A binder at this site has to cover greasy and polar groups that lie side by side: leucines alternate with glutamates along a strand and loop, with a helix and a pair of histidines nearby. Covering the hydrocarbon is generally favorable, but a carboxylate or backbone group stripped of water needs a new partner. The target is an SCP2 sterol-binding domain-containing protein from Robertmurraya, possibly a single domain of it, and the binder is an antibody Fv. All structures and effects on binding are computed, not measured.

Target sequence: MLVELQKTVNEWNNRSHLLPFLKKASTVICIKSEDEVFFIHISKGNVELLLEGNHHIDAQLQGKKDHLLSLLRGEFKLRQAMVSNLVTLQASFRTTLYLETMFFLVKPYKLVDNI

Starting Fv: VH: EVQLQQSGGELAKPGASVKMSCKSSGYTFMKHLMHWAKQAAGAGLEWIGYISPLNGKAAYNAAFKGKATLAADKSSSTAYMAAAALTSEDSAVYYCARSRQGRLDYWGQGTTLTVSS VL: DVLMTQAPLTLPVSLGDQASISCRSSQALESSNGNTGLEWYLQKPGQSPALLIYKVSNRFSGVPDRFSGSGSGTDFTLKISRVEAEDLGVYYCFQSAHKPRTFGGGTKLEIK

Predicted structure:
């Protein structure tokens, strides 16, 4: 899971069209699988992958490792994964929409490009 | 199985520096912070800080800023702690410990540092 | 820094007794996701510390069920229902919720 998270974080940092969305946010996201937990910290136009989080988190995205990997590779939209119970997201409505946008913009529906 | 093997005991004179190591095996080194703790003879545990192998960033207890320097080498799966300007107050057993979701679930055997005149 | 205060400092017991160790934090240890970053470690004589309890009440792998943790907010307790000889040593509480991480001062469990 670490490799795909690192790729996603790097893409979020390096895509200039995402910068307006990154500058508007101050968000801590917990990504949790069966046996692994990682944190994504978005603040001041920067995205950082962390091994441990702070006292406060804004969103928890949880699911089986394979389903989370599929989401990170862009094989599903976040909304589709949530509706199909492949992942669960505990977050405010605004944060949910923000994350749906961020995942869509970096991985707009790649199917098999990185098998 | 997870193992943390620390370097051997050190004898040092006041004013010297030392560097001790913590070699890990049985898990993915880059997925876990490495913490360090000090225990002087007959004393409790004191948290020194941690190093993230992922980004190379460390956090320190203010009491150890300027005394301790933490590092990680991804290629050898080894964490290091250096201590400078040693005094007799630095004589202690030093532990490395792996964290998982905040908890220190595996500890090294400890490295004994003795600073004598 | 979050101060962790343990009581008692020394706890003399007879084998088979129940033991209770207190840990108080100067700040709450709960995160916004409901997890509480409080752990207990046992250091047996001549050994490294070993994880006993995490997230207040979860026993680490291989820890007997005579150990139980409880508490919330700033007040936490470790209980041993029937003390055995292998339980002797120094118990430390530890908070992982705030930076810097901090240990309690320790409680030595010893035979009367």
């Amino acid at each position: 899971m670490l490799v795909e998270l690192q790729k996603t974080v790097n893409e979020w940092n390096n895509r200039s069209h995402l910068l307006p969305f990154l500058k508007k946010a101050s968000t801590v996201i917990c990504i949790k699988s069966e046996d692994e937990v990682f944190f994504i910290h978005i603040s001041k136009g920067n995205v950082e992958l962390l091994l441990e989080g702070n006292h406060h988190i804004d969103a928890q995205l949880q699911g089986k490792k394979d389903h989370l990997l599929s989401l990170l590779r862009g094989e599903f939209k976040l909304r589709q994964a949530m509706v199909s119970n492949l992942v669960t997201l505990q977050a405010s409505f605004r944060t949910t929409l923000y994350l749906e946008t961020m995942f869509f913009l970096v991985k707009p529906y790649k199917l098999v490009d990185n098998i | 199985e997870v193992q943390l093997q620390q370097s051997g005991g050190e004898l040092a004179k006041p004013g010297a520096s030392v560097k001790m190591s913590c070699k890990s095996s049985g898990y993915t080194f880059m997925k876990h912070l490495m913490h360090w703790a000090k225990q002087a003879a007959g004393a409790g545990l004191e948290w020194i800080g941690y190093i993230s192998p992922l980004n190379g960033k460390a956090a320190y207890n203010a009491a150890f800023k300027g005394k301790a320097t933490l590092a990680a080498d991804k290629s050898s799966s080894t964490a290091y702690m250096a201590a400078a300007a040693l005094t007799s107050e630095d004589s202690a057993v030093y532990y490395c410990a792996r964290s998982r979701q905040g908890r220190l679930d595996y500890w090294g055997q400890g490295t004994t540092l003795t600073v004598s005149s | 820094d979050v101060l962790m205060t343990q009581a008692p400092l020394t706890l003399p017991v007879s084998l088979g007794d129940q033991a209770s160790i207190s840990c108080r934090s100067s700040q709450a240890l709960e995160s916004s996701n409901g997890n509480t970053g409080l752990e207990w470690y046992l250091q047996k004589p001549g050994q490294s510390p070993a994880l006993l309890i995490y997230k207040v009440s979860n026993r680490f792998s291989g820890v007997p069920d005579r150990f139980s943790g409880s508490g919330s907010g700033t007040d936490f307790t470790l209980k041993i229902s029937r003390v055995e000889a292998e339980d002797l040593g120094v118990y430390y509480c530890f908070q992982s919720a705030h930076k810097p991480r901090t240990f309690g001062g320790g409680t030595k469990l010893e035979i009367k």

Antibody residues are marked HC (heavy chain) or LC (light chain) and numbered sequentially along each chain. Unmarked residues belong to the target. At the start, the HC loops reach Leu2, Glu36, Val37 and the stretch from Glu48 to Glu52, while the LC meets Glu52, His55 and Ile57. Each design is built on the running best and compared with it.

The HC S52N variant is predicted to bind much less strongly. HC Ser52, in CDR-H2, only grazes Leu51, and with asparagine there the model finds no reliable binding mode. So marginal a contact does not explain the loss.

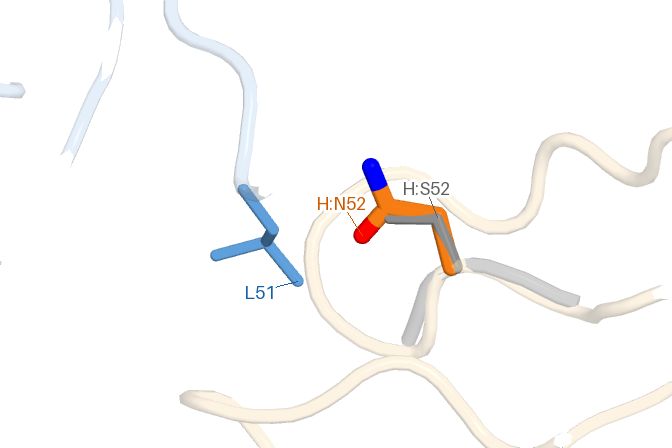
HC S52N overlaid on the earlier pose near Leu51, with the old side chain in gray, the new one in orange and target residues in blue. Each close-up shows one of several predicted models, with close polar atoms joined by dashes; only those that persist from model to model count as bonds in the text.

The LC N33Y variant is predicted to associate more readily than the running best, and takes its place. In CDR-L1, LC Asn33 touches only Ile57, whereas tyrosine reaches Phe39 too, plausibly because a broad ring covers this hydrophobic pair better than a short amide. Backbone hydrogen bonds also appear from HC Gln101 to Glu52 and from LC Ala97 to His55.

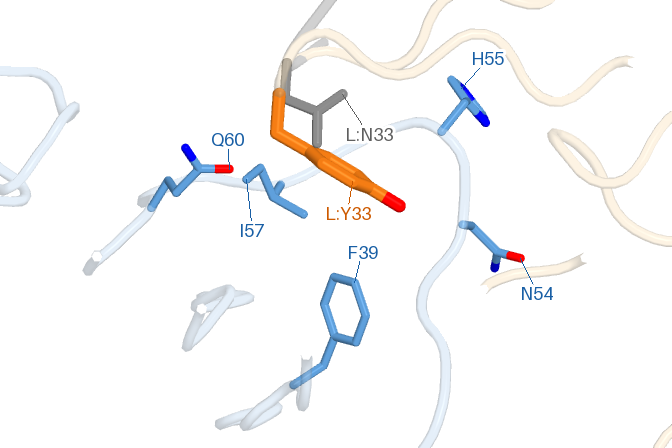
LC N33Y with Phe39, Asn54, His55, Ile57 and Gln60.

HC L33N/S99Y with LC Y33H is computed to be about level with the running best, and is not kept. HC Asn33 adds a hydrogen bond to Glu52, as does HC His35, but HC Tyr99 merely rests against that glutamate, and the CDR-H3 backbone lets go of it. LC His33 loses Phe39. Gains and losses may cancel.

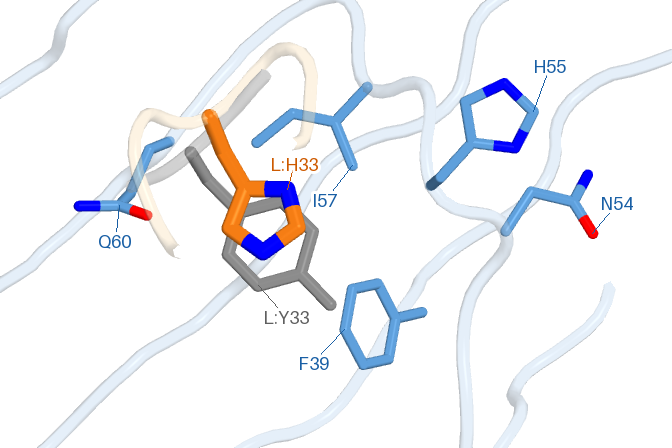
LC Y33H with Phe39, Asn54, His55, Ile57 and Gln60.

Per the model, HC K31Y lowers predicted affinity for the target. The CDR-H1 lysine lies against Leu2 and forms a salt bridge with Glu36. Tyrosine keeps Leu2 and adds Val3 but gives up the charge pair, and the backbone bonds that arrived with LC Tyr33 vanish. The extra hydrophobic contact apparently cannot make up for this.

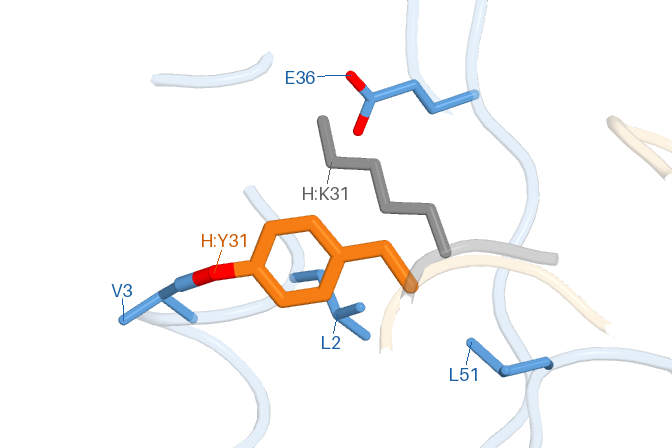
HC K31Y with Leu2, Val3, Glu36 and Leu51.

After HC S99M with LC Y33L, the binder is expected to hold the target far more loosely, and no dependable pose emerges. Methionine lacks the hydroxyl that HC Ser99 offers Glu52, and leucine removes the ring spanning Phe39 and Ile57. Either could be responsible.

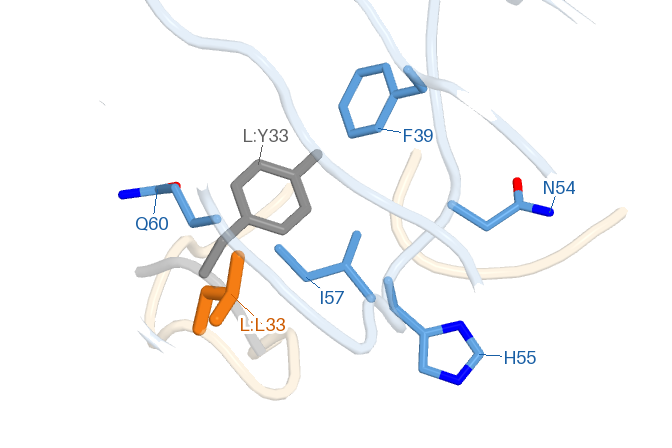
LC Y33L overlaid on the earlier pose, with Phe39, Asn54, His55, Ile57 and Gln60.

The HC S99T variant is expected to bind much less strongly, and the model cannot place it with confidence. Threonine retains a hydroxyl, so its branching may disturb the hydrogen bond from this CDR-H3 position to Glu52. Size alone is a poor explanation, since tyrosine is tolerated here alongside other mutations.

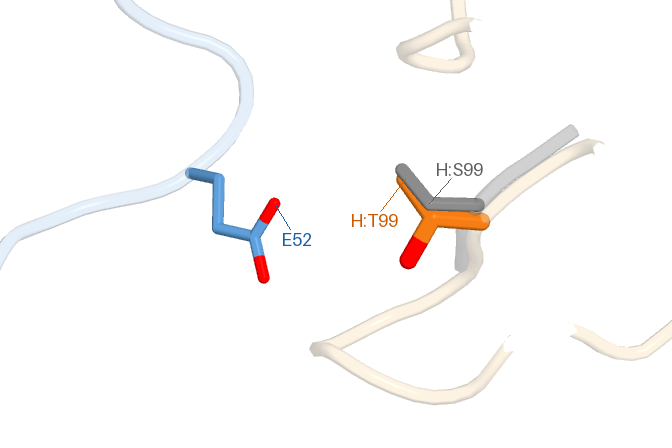
HC S99T beside Glu52.

HC N55L with LC S32F/H98Q is predicted to associate far less readily, with no settled pose. HC Asn55 only skirts Glu48, Leu49 and Leu50, but LC Ser32 hydrogen-bonds to the backbone of His55 and Ile57, and LC His98 bonds to His55. Disturbing this polar network may be costly, though the effects cannot be separated.

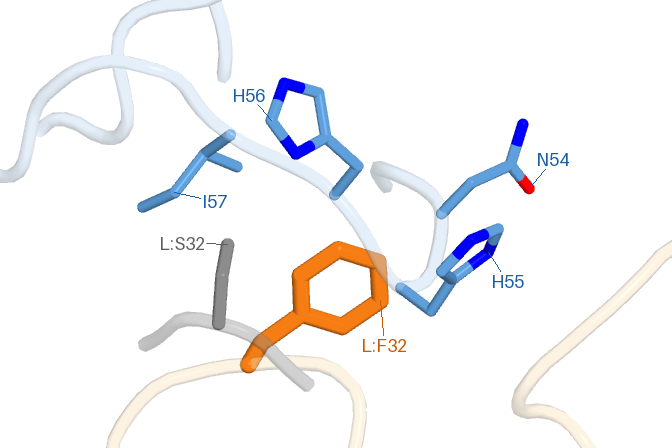
LC S32F overlaid on the earlier pose, with Asn54, His55, His56 and Ile57.

HC S52Y/R100N with LC E30T is a large computed regression and yields no trustworthy complex. The original residues are all peripheral: HC Ser52 near Leu51, HC Arg100 near Asp35 and Glu52, and LC Glu30 near His55. These faint contacts leave the result unexplained.

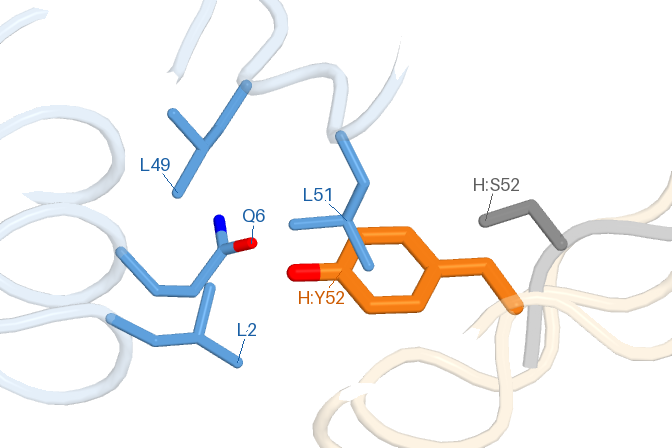
HC S52Y with Leu2, Gln6, Leu49 and Leu51.

Per the model, HC S52T with LC K99R sharply lowers predicted affinity. The pair puts a branched side chain near Leu51 and a guanidinium where LC Lys99, in CDR-L3, leans on Asn54. Both look conservative, yet the pose becomes uncertain and the cause is unclear.

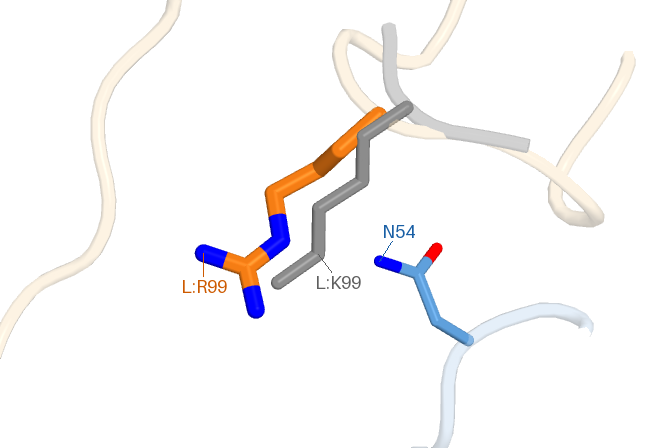
LC K99R beside Asn54.

After LC S32N, the binder is expected to hold the target more tightly, making this the running best. Asparagine preserves the serine's bonds to the backbone of His55 and Ile57, adds a hydrogen bond to His56, and nestles against His56 and Ile57. LC Tyr33 also gains a bond to the Asn54 backbone. The longer amide seems to extend the network without upsetting it.

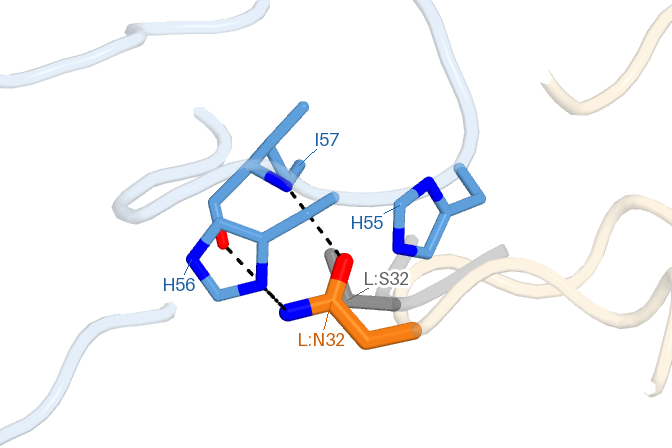
LC S32N with His55, His56 and Ile57.

The variant combining HC H32Y/L33E with LC Y33N is predicted to bind less strongly. HC position 32 stays marginal to Leu51, while HC Glu33 brings a negative charge close to Glu52. LC Asn33 gives up Phe39 and the Asn54 backbone bond. Repulsion and the missing ring are both plausible causes, and a salt bridge gained between LC Arg101 and Glu52 does not rescue the design.

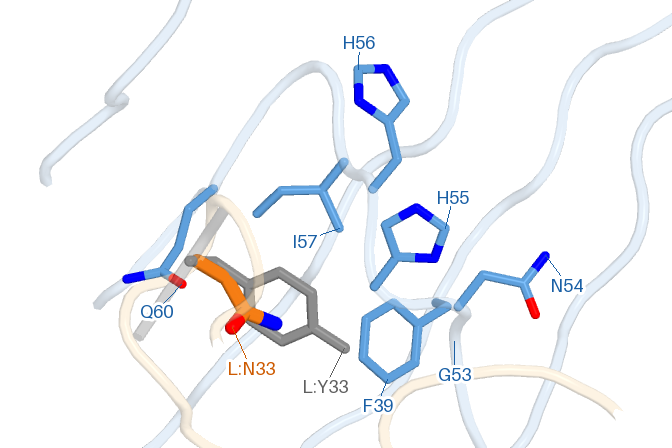
LC Y33N with Phe39, Gly53, Asn54, His55, His56, Ile57 and Gln60.

The HC N55L variant is predicted to associate far less readily than the running best. The asparagine hardly meets the Glu48 to Leu50 strand, and leucine finds Gln6 on the helix instead. Its neighbor HC Leu54 loses Leu49 and Leu51, and HC Gln101 loses its backbone bond to Glu52. A residue with little direct contact may still help position its loop.

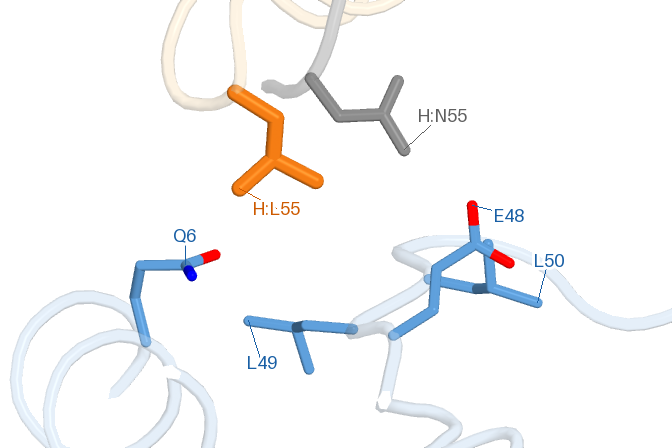
HC N55L with Gln6, Glu48, Leu49 and Leu50.

HC M30T/L33H is a computed improvement and becomes the running best. HC Thr30 has less contact with Leu2 than methionine does. HC His33 keeps the leucine's contacts with Leu51 and Glu52, reaches Leu50, and hydrogen-bonds to Glu52 and the Leu51 backbone. HC His35 and HC Tyr50 also engage Glu52, although HC Leu54 trades Leu49 and Leu51 for Gln6, and HC Lys57 loses its salt bridge to Glu48. A polar ring plausibly suits this mixed surface, but neither mutation is tested alone.

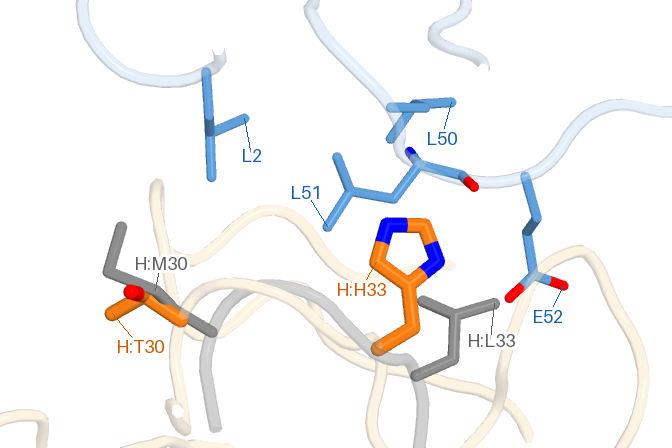
HC M30T/L33H with Leu2, Leu50, Leu51 and Glu52.

Per the model, HC L54S/N55A greatly lowers predicted affinity and leaves no convincing pose. HC Leu54 covers Leu2 and Gln6, and HC Asn55 by now hydrogen-bonds to Gln6 and the Leu49 backbone. Shortening both probably deprives CDR-H2 of hydrophobic and polar support at once.

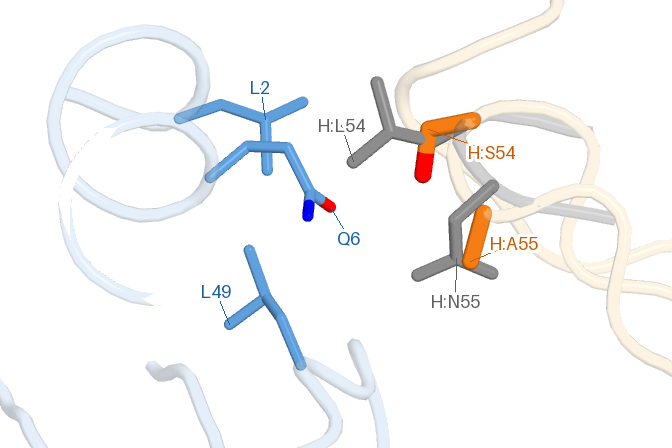
HC L54S/N55A overlaid on the earlier pose, with Leu2, Gln6 and Leu49.

After HC T30L/S52N with LC N35K, the binder is expected to hold the target more tightly, and all three mutations carry forward. HC Leu30 stays peripheral to Leu2 and Leu51, and LC Lys35 just brushes Gly53. HC Asn52, replacing a serine with no lasting contact, hydrogen-bonds to Glu48 and to the Leu49 backbone, which HC Asn55 releases. HC Pro53 meets Leu51, and HC Leu54 regains Leu49 and Leu51. HC S52N alone is strongly unfavorable in the starting design, so its value appears to depend on the surrounding mutations.

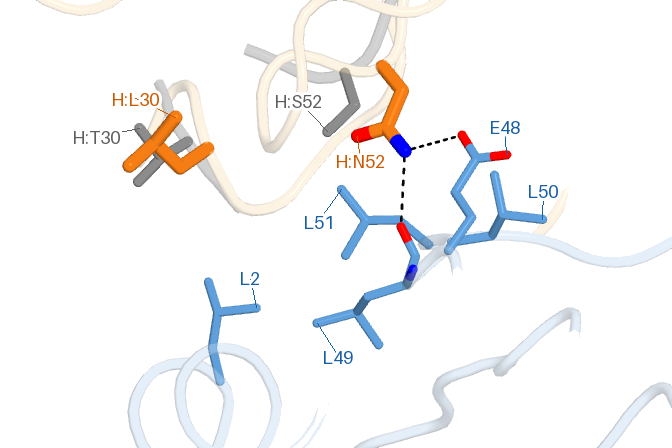
HC T30L/S52N with Leu2, Glu48, Leu49, Leu50 and Leu51.

The HC P53T/L54F/S99T variant is predicted to bind much less strongly. HC Thr53 loses the proline's contact with Leu51, and HC Phe54 leaves Leu49 and Leu51 for Val3 while keeping Leu2 and Gln6. HC Thr99 touches Glu52 without the serine's hydrogen bond. Bonds from HC His33 to Glu52 and from HC Asn52 to Glu48 also disappear, suggesting that the heavy chain's fit along the strand loosens as a whole.

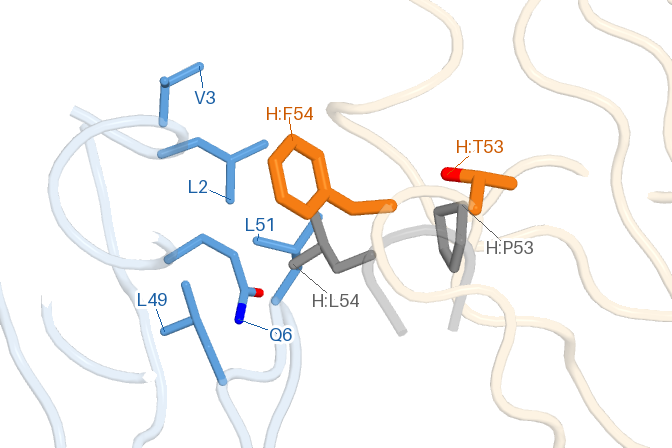
HC P53T/L54F with Leu2, Val3, Gln6, Leu49 and Leu51.

The best design overall carries HC M30L/L33H/S52N and LC S32N/N33Y/N35K. It is predicted to bind far better than the start, with a confidently modelled interface.

Final Fv: VH: EVQLQQSGGELAKPGASVKMSCKSSGYTFLKHHMHWAKQAAGAGLEWIGYINPLNGKAAYNAAFKGKATLAADKSSSTAYMAAAALTSEDSAVYYCARSRQGRLDYWGQGTTLTVSS VL: DVLMTQAPLTLPVSLGDQASISCRSSQALESNYGKTGLEWYLQKPGQSPALLIYKVSNRFSGVPDRFSGSGSGTDFTLKISRVEAEDLGVYYCFQSAHKPRTFGGGTKLEIK

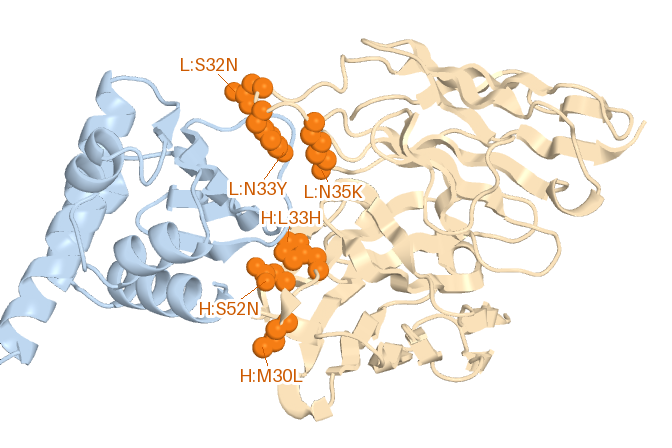
The whole final complex, with the target in pale blue, the binder in pale orange and side chains that differ from the start as orange spheres.

The predictions favor surrounding Glu52 with hydrogen-bond donors and positive charge, supplied by HC His33, HC His35, HC Ser99 and LC Arg101. In CDR-H2, they favor asparagines at HC 52 and 55 facing Glu48, at least in this background, with HC Pro53 against Leu51 and HC Leu54 spanning Leu2, Leu49 and Leu51. The histidine loop suits an amide at LC 32 for His56 and the nearby backbone, with LC Ala97 and LC His98 holding His55. An aromatic tyrosine at LC 33 covers Phe39 and Ile57.

The predictions argue against tyrosine in place of HC Lys31, leucine at HC 55 and threonine at HC 99, each unfavorable on its own. On weaker evidence from combined mutations, they also discourage an acid facing Glu52, shrinking LC Tyr33 or replacing HC Leu54.